# Minibinder variants against an echinoderm maleylacetoacetate isomerase

The target is maleylacetoacetate isomerase from Echinodermata.

Target sequence: MAASQPILHSYFRSTCSWRVRTTLALKGIDYEYKGVNLLKGEQLSDAYLTVNPMGQVPALEIDGLLMTQSLPIIEYLDETIPNCSLFPKDPIKRYMARQVAETINAGIQPVQNLSMCKFVGAERKMELGNTFITKGFVALEKTLASTSGKYCIGDEVTVADVFLVPQVYNANRFKVDMSAFPVISKINDVLGELDAFKASHPSKQPDCPEDLRQ

Starting binder: SEDEEAIRLMNQIKALREIYKPLRAQLRAAEGKDDARAAELRRQMRPIRRQIKPLRARLDDIDLDQ

Modelled complex:
């Protein structure tokens, strides 16, 4: 009996959903895309809360399990599907990759998320995201100046890259001055040419509005 | 509410695109064949694009925090 195809519950513009889409693409894993429209509040519907009680995306149905939170999902995929590993074998490089990803996952993305933006209100959410993404990128730029080669950690794609590209996209949406971050910008440009990063891009997803597709 | 505004904006953009799409198809057919027709089609398309731009900008602002 053939195993069922994985199902990804995703929103095209969700940075956390994008991390999982990129991982699936890098590993060559086919999956069914189920859009959850966050603008319409579908993540709060009774049907979706049965899938994911946190009312968030991503949620991945794989191996008879429902998995949430992008980093644990990526770690599971990397441990169980070993091709195109995102975690370097060398412990120092693995620390560097994880440190970059954790800087974004714990230090930058949560400050500009939906709950925090609602707390400060519509008039201040641009200032909030701009300020704290900029502060996070000041530190990240210095780290990447010492760790990077072609990508975030030397010349192989790692979990650091999977986290970086969606965060740069959000930086631009919050109007961060990216001219201040040439190392981040160069790495992001190089990654944007890779097939997996093209395929996982918000503009390529089934739920992307027609006027935003490229 | 922002939720209600987002739905309105999505519908407005969709309606404007339904007007815009046939003009774009006609422009593609006229380019390289009928310069006057192509110029007229571009003139008709410009105000539609100008209307969509601020609607998309506002919708993107509402959608900023996923």
């Amino acid at each position: 009996m053939a195993a069922s195809q994985p199902i990804l519950h995703s929103y095209f513009r969700s940075t956390c959903s994008w991390r999982v889409r990129t991982t699936l693409a890098l590993k060559g894993i086919d999956y069914e895309y189920k859009g959850v429209n966050l603008l319409k509040g579908e993540q709060l519907s009774d049907a979706y809360l049965t899938v994911n009680p946190m009312g968030q995306v991503p949620a991945l149905e794989i191996d008879g399990l429902l998995m949430t939170q992008s980093l644990p999902i990526i770690e599971y995929l990397d441990e169980t599907i070993p091709n195109c590993s995102l975690f370097p074998k060398d412990p120092i490089k693995r620390y560097m990759a994880r440190q970059v990803a954790e800087t974004i996952n714990a230090g930058i993305q949560p400050v500009q998320n939906l709950s925090m933006c609602k707390f400060v209100g519509a008039e201040r959410k641009m200032e909030l995201g701009n300020t704290f993404i900029t502060k996070g990128f000041v530190a990240l730029e210095k780290t990447l100046a010492s760790t990077s080669g072609k990508y975030c950690i030397g010349d192989e794609v790692t979990v650091a890259d999977v986290f970086l590209v969606p965060q740069v996209y959000n930086a631009n949406r919050f109007k961060v001055d990216m001219s201040a971050f040439p190392v981040i910008s160069k790495i992001n440009d190089v990654l944007g040419e890779l097939d997996a990063f093209k395929a996982s891009h918000p503009s390529k997803q089934p739920d992307c509005p027609e006027d935003l597709r490229q | 509410s922002e939720d209600e505004e987002a739905i309105r904006l999505m519908n407005q953009i969709k309606a404007l695109r339904e007007i815009y799409k046939p003009l774009r198809a006609q422009l593609r057919a006229a380019e390289g064949k009928d310069d006057a027709r192509a110029a007229e089609l571009r003139r008709q398309m410009r105000p539609i694009r100008r209307q969509i731009k601020p609607l998309r900008a506002r919708l993107d602002d509402i959608d900023l925090d996923q």

All structures and changes in binding described here are computed predictions, not laboratory measurements.

## D65E

D65E leaves computed binding about the same. In the binder's C-terminal loop, Asp65 rests against target Leu114 and Cys117 and shares a backbone hydrogen bond with Leu114. The longer glutamate keeps the packing and reaches target Lys125 for a salt bridge, but loses the backbone bond. Gain and loss may cancel, and the starting design remains the running best.

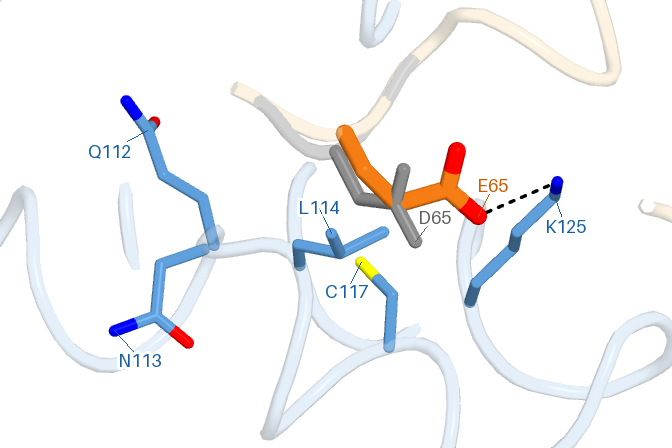
D65E, with the old side chain in gray, the new one in orange, and target residues including Leu114, Cys117 and Lys125 in blue. The close-ups each come from a single predicted structure, whose polar contacts are dashed; a bond that most other predictions lack is treated as absent in the text.

## R56Y+Q66N

With R56Y+Q66N, computed binding goes down. Arg56, on the binder's second helix, pairs with target Asp211 and touches Leu212, although it also lies near the positive Arg13. Binder Gln66 sits against target Tyr11 and Leu38. Neither replacement can be placed reliably. Losing the salt bridge is a plausible cost, but the effects cannot be separated, and both edits are dropped.

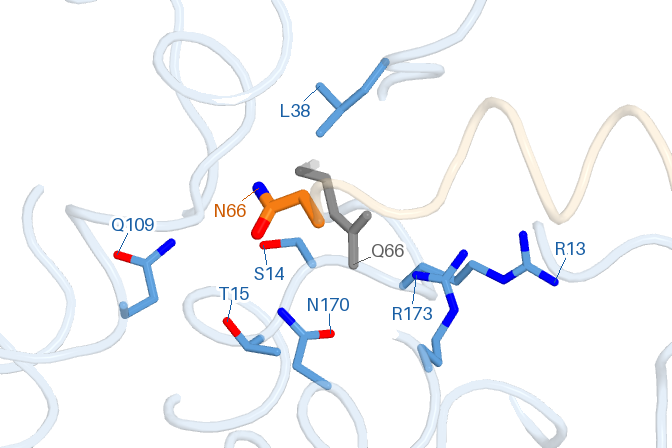
Q66N among target residues including Thr15, Leu38 and Arg173.

## I62T

The I62T design is expected to be a weaker binder. Ile62, late in the binder's second helix, only grazes target Leu39 and Lys125, and the threonine's position is uncertain, so contacts do not explain the result. A smaller, polar side chain may support the helix end less well. Isoleucine stays.

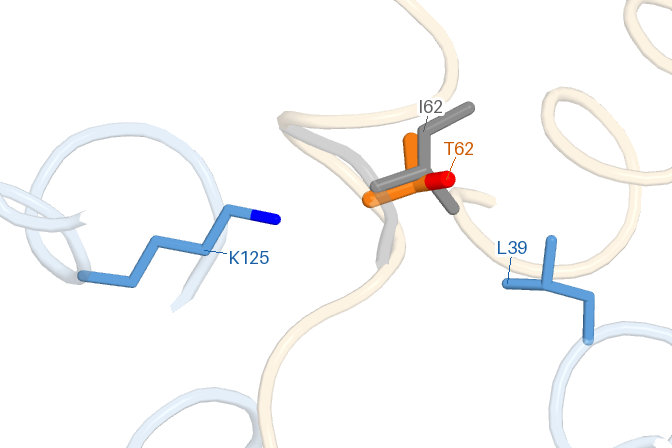
I62T beside target Leu39 and Lys125.

## D60L

D60L lowers computed binding. On the second helix, binder Asp60 forms a salt bridge with target Arg13, while its backbone hydrogen-bonds to target Arg173. Leucine has no well-defined placement and no charge to offer Arg13, which probably matters on this arginine-rich patch. The edit is set aside.

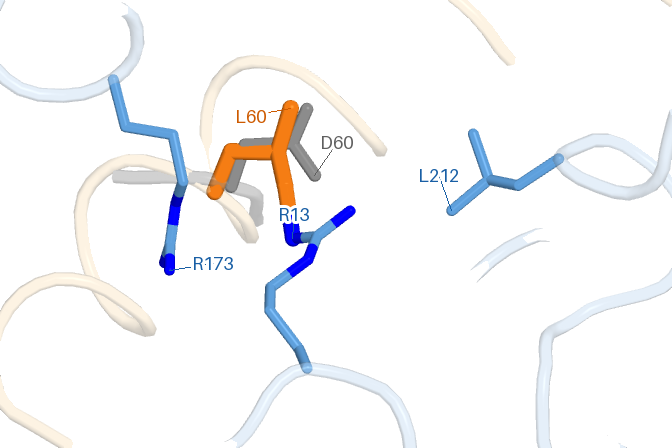
D60L with target Arg13, Arg173 and Leu212.

## E2Y

E2Y makes little difference to computed binding. Glu2, at the start of the binder's first helix, has a salt bridge to target Lys125, whereas tyrosine finds no lasting partner. The backbone bonds from binder Asp63 to target Arg173 and from binder Asp65 to target Leu114 also disappear. These contacts seem to add little in this design. The running best is unchanged.

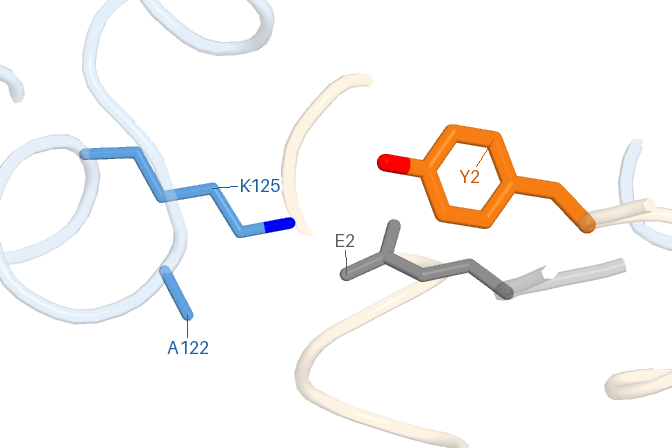
E2Y shown with target Ala122 and Lys125.

## L64E

Computed binding falls with L64E. Leu64, in the binder's terminal loop, nestles against target Met126, Arg173 and Phe174, while the glutamate's location is unclear. Despite the nearby arginine, this largely nonpolar surface probably cannot repay the cost of stripping water from a carboxylate. Leucine is retained.

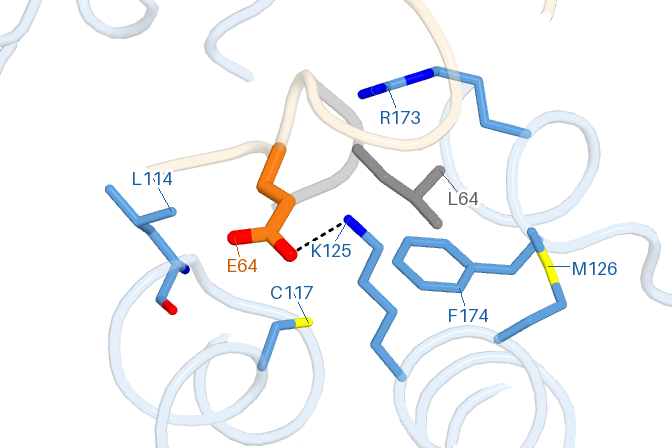
L64E among target residues including Met126, Arg173 and Phe174.

## D61F

D61F raises computed binding. Asp61, on the binder's second helix, contributes only a backbone hydrogen bond to target Lys125. Phenylalanine preserves that bond and adds packing against target Ala122 and Lys125. Lysine has a long hydrocarbon stem beneath its charge, and covering it with a ring may account for the gain. This design becomes the running best.

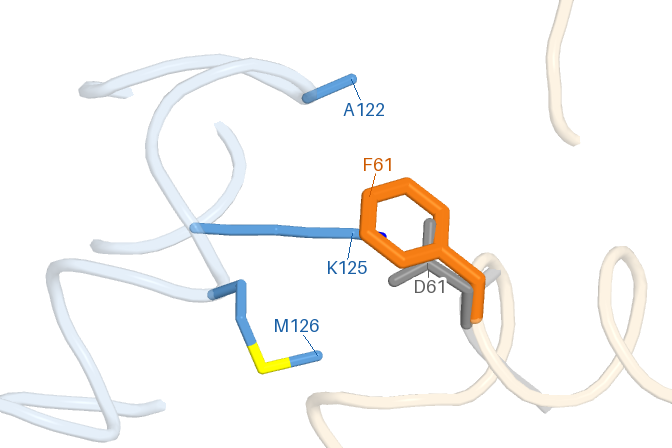
D61F next to target Ala122, Lys125 and Met126.

## D3Q

Adding D3Q is expected to give a stronger binder. On the first helix, binder Asp3 merely brushes target Leu39. Glutamine lies along target Lys40 and hydrogen-bonds to its backbone, likely helped by its extra length and its amide group. Elsewhere, binder Asp65 gains a salt bridge to target Lys125, and binder Phe61 loses touch with target Ala122. D3Q joins D61F in the running best.

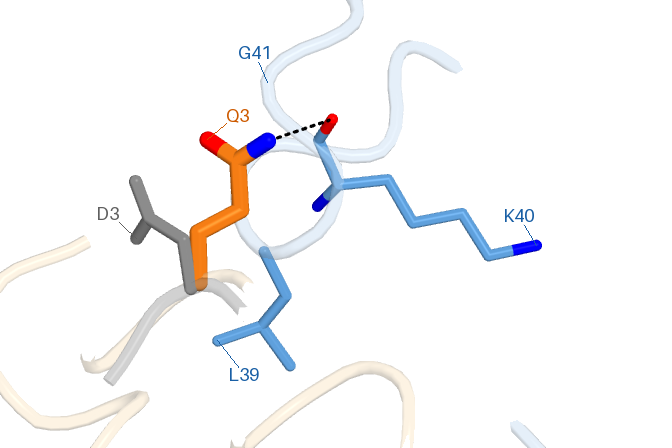
D3Q alongside target Leu39, Lys40 and Gly41.

## D65G

Computed binding goes up with D65G. Glycine gives up the aspartate's packing on target Leu114 and Cys117 and its salt bridge to Lys125, but keeps the backbone bond to Leu114. Binder Gln66 gains a backbone bond with target Thr15 and binder Phe61 returns to target Ala122, while binder Leu64 slips off target Met126.

Glycine's flexibility may let the tail settle into better backbone pairing. Together with D65E, this suggests that main-chain fit counts for more here than charge. The edit is carried forward.

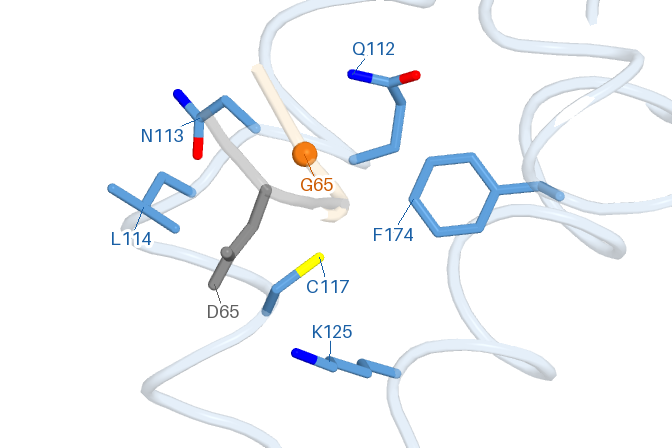
D65G with target residues including Leu114, Cys117 and Lys125.

## A6L+L64F

A6L+L64F sends computed binding sharply down. In the running best, Ala6 on the first helix touches target Leu39, and binder Leu64 fits against target Lys125, Arg173 and Phe174. Neither new residue is positioned with confidence. Both are bulkier, so crowding is a reasonable guess, but either or both could be responsible. The pair is discarded.

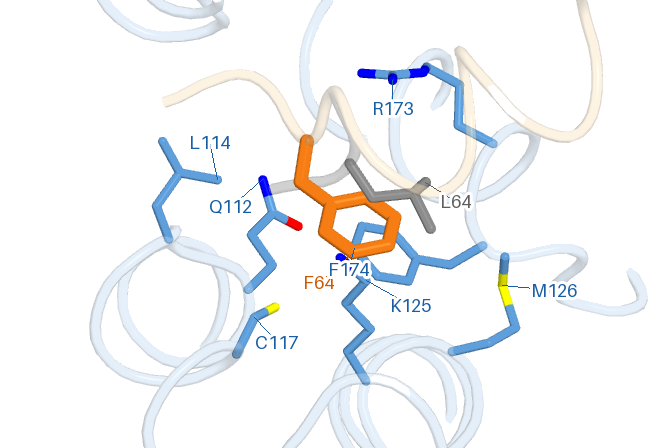
L64F amid target residues including Lys125, Arg173 and Phe174.

## D63V

The D63V design is expected to be a much weaker binder. Asp63, ending the binder's second helix, hydrogen-bonds to target Tyr11, contacts Tyr11 and Leu39, forms a salt bridge with Arg13 and bonds through its backbone to Arg173. Valine cannot be located reliably. It lacks the carboxylate, and its branched side chain may fit poorly at a helix end so close to the target. The edit is not kept.

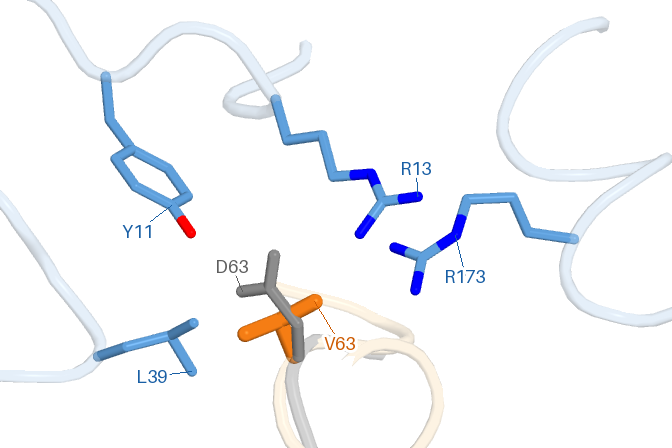
D63V laid onto the earlier design's pose, with target Tyr11, Arg13, Leu39 and Arg173.

## D60L in the D3Q+D61F+D65G background

In this background, D60L brings a large drop in computed binding. Leucine retains the backbone bond to target Arg173 but loses the salt bridge to target Arg13. Binder Glu2 gains a salt bridge to target Lys125, and binder Arg56 no longer sits close to Arg13, yet these changes do not compensate. Both D60L designs point to the value of the negative charge, and Asp60 stays.

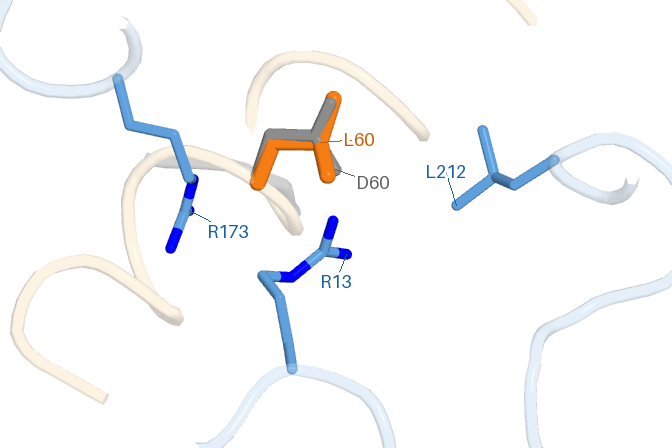
D60L near target Arg13, Arg173 and Leu212.

## R17F+D63G

With R17F+D63G, computed binding rises. On the first helix, binder Phe17 lies against target Glu210 and Asp211 as arginine does, but without the salt bridge to Glu210. Binder Gly63 sheds the aspartate's polar network and only skims target Leu39, Leu114 and Arg173. Binder Leu64 regains target Met126, while binder Ala6 parts from target Leu39.

The contacts do not readily explain the gain, and neither edit can be credited alone. Asp63 is evidently dispensable in this combination, so the D63V result may owe more to valine's shape than to the missing charge. Both edits enter the running best.

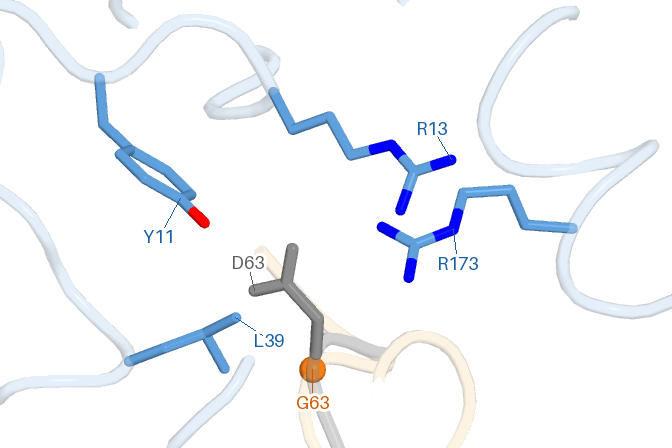
D63G with target Tyr11, Arg13, Leu39 and Arg173.

## F61L+L64K

F61L+L64K is expected to make a weaker binder. Binder Leu61 keeps the phenylalanine's contacts and adds target Met126. Binder Lys64 occupies the same patch as leucine but brings a positive charge close to target Arg173. Binder Gln66 picks up target Leu114 and loses its backbone pairing with Thr15. Repulsion and a shifted tail could explain the decline, though losing the aromatic ring may contribute. Neither edit is retained.

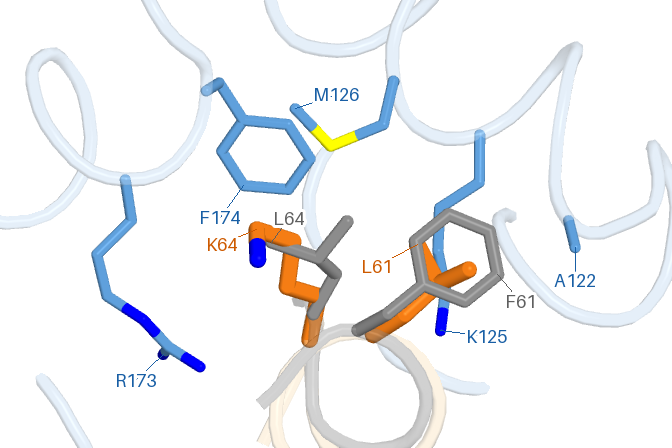
F61L+L64K with target Ala122, Lys125, Met126, Arg173 and Phe174.

## R24Q

Computed binding is essentially unchanged by R24Q. Neither arginine nor glutamine at this site on the binder's first helix holds a persistent contact with the target, consistent with a position outside the interface. The running best keeps Arg24.

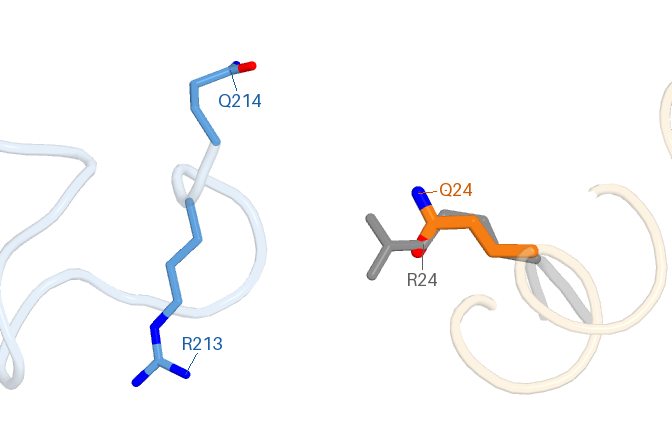
R24Q shown with target Arg213 and Gln214.

## D3Q+R17F+D61F+D63G+D65G

The best design overall combines D3Q+R17F+D61F+D63G+D65G. It is expected to be a much stronger binder than the start, and its interface is predicted with confidence.

Final binder: SEQEEAIRLMNQIKALFEIYKPLRAQLRAAEGKDDARAAELRRQMRPIRRQIKPLRARLDFIGLGQ

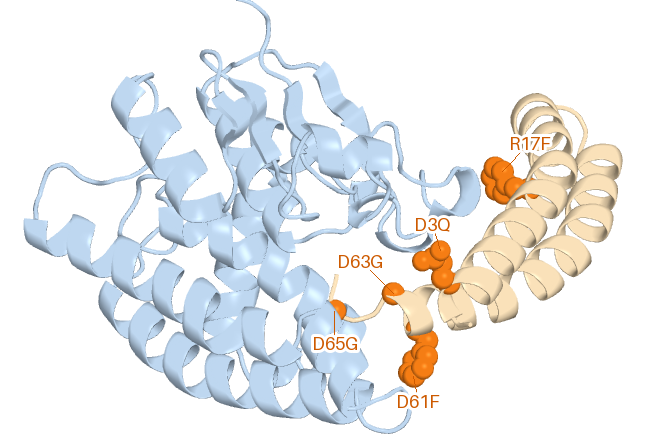
The whole final complex, with the target in pale blue, the binder in pale orange and side chains that differ from the start as orange spheres.

## What the predictions favor

The predictions favor a binder whose helices span two patches on the target. At target Leu39 and Lys40, binder Met10 and Leu59 supply nonpolar packing, and Gln3 offers an amide that reaches the backbone. At target Glu210 and Asp211, binder Lys21 and Arg56 supply positive charge, while Ile13 and Phe17 provide packing. Phe17 is supported only in combination with Gly63.

Near the end of the second helix, the preferred binder has an acid at position 60 facing target Arg13, a large hydrophobic side chain at 61 against target Ala122 and Lys125, and isoleucine at 62. In the tail, leucine at 64 suits target Met126 and Phe174. Glycine at 65 appears to help the binder's backbone pair with target Leu114 and Thr15.

The predictions argue against leucine at binder position 60, threonine at 62, valine at 63 and glutamate at 64. Lysine or phenylalanine at 64, leucine at 6 or 61, tyrosine at 56 and asparagine at 66 also warrant caution, although each is seen only as part of a pair.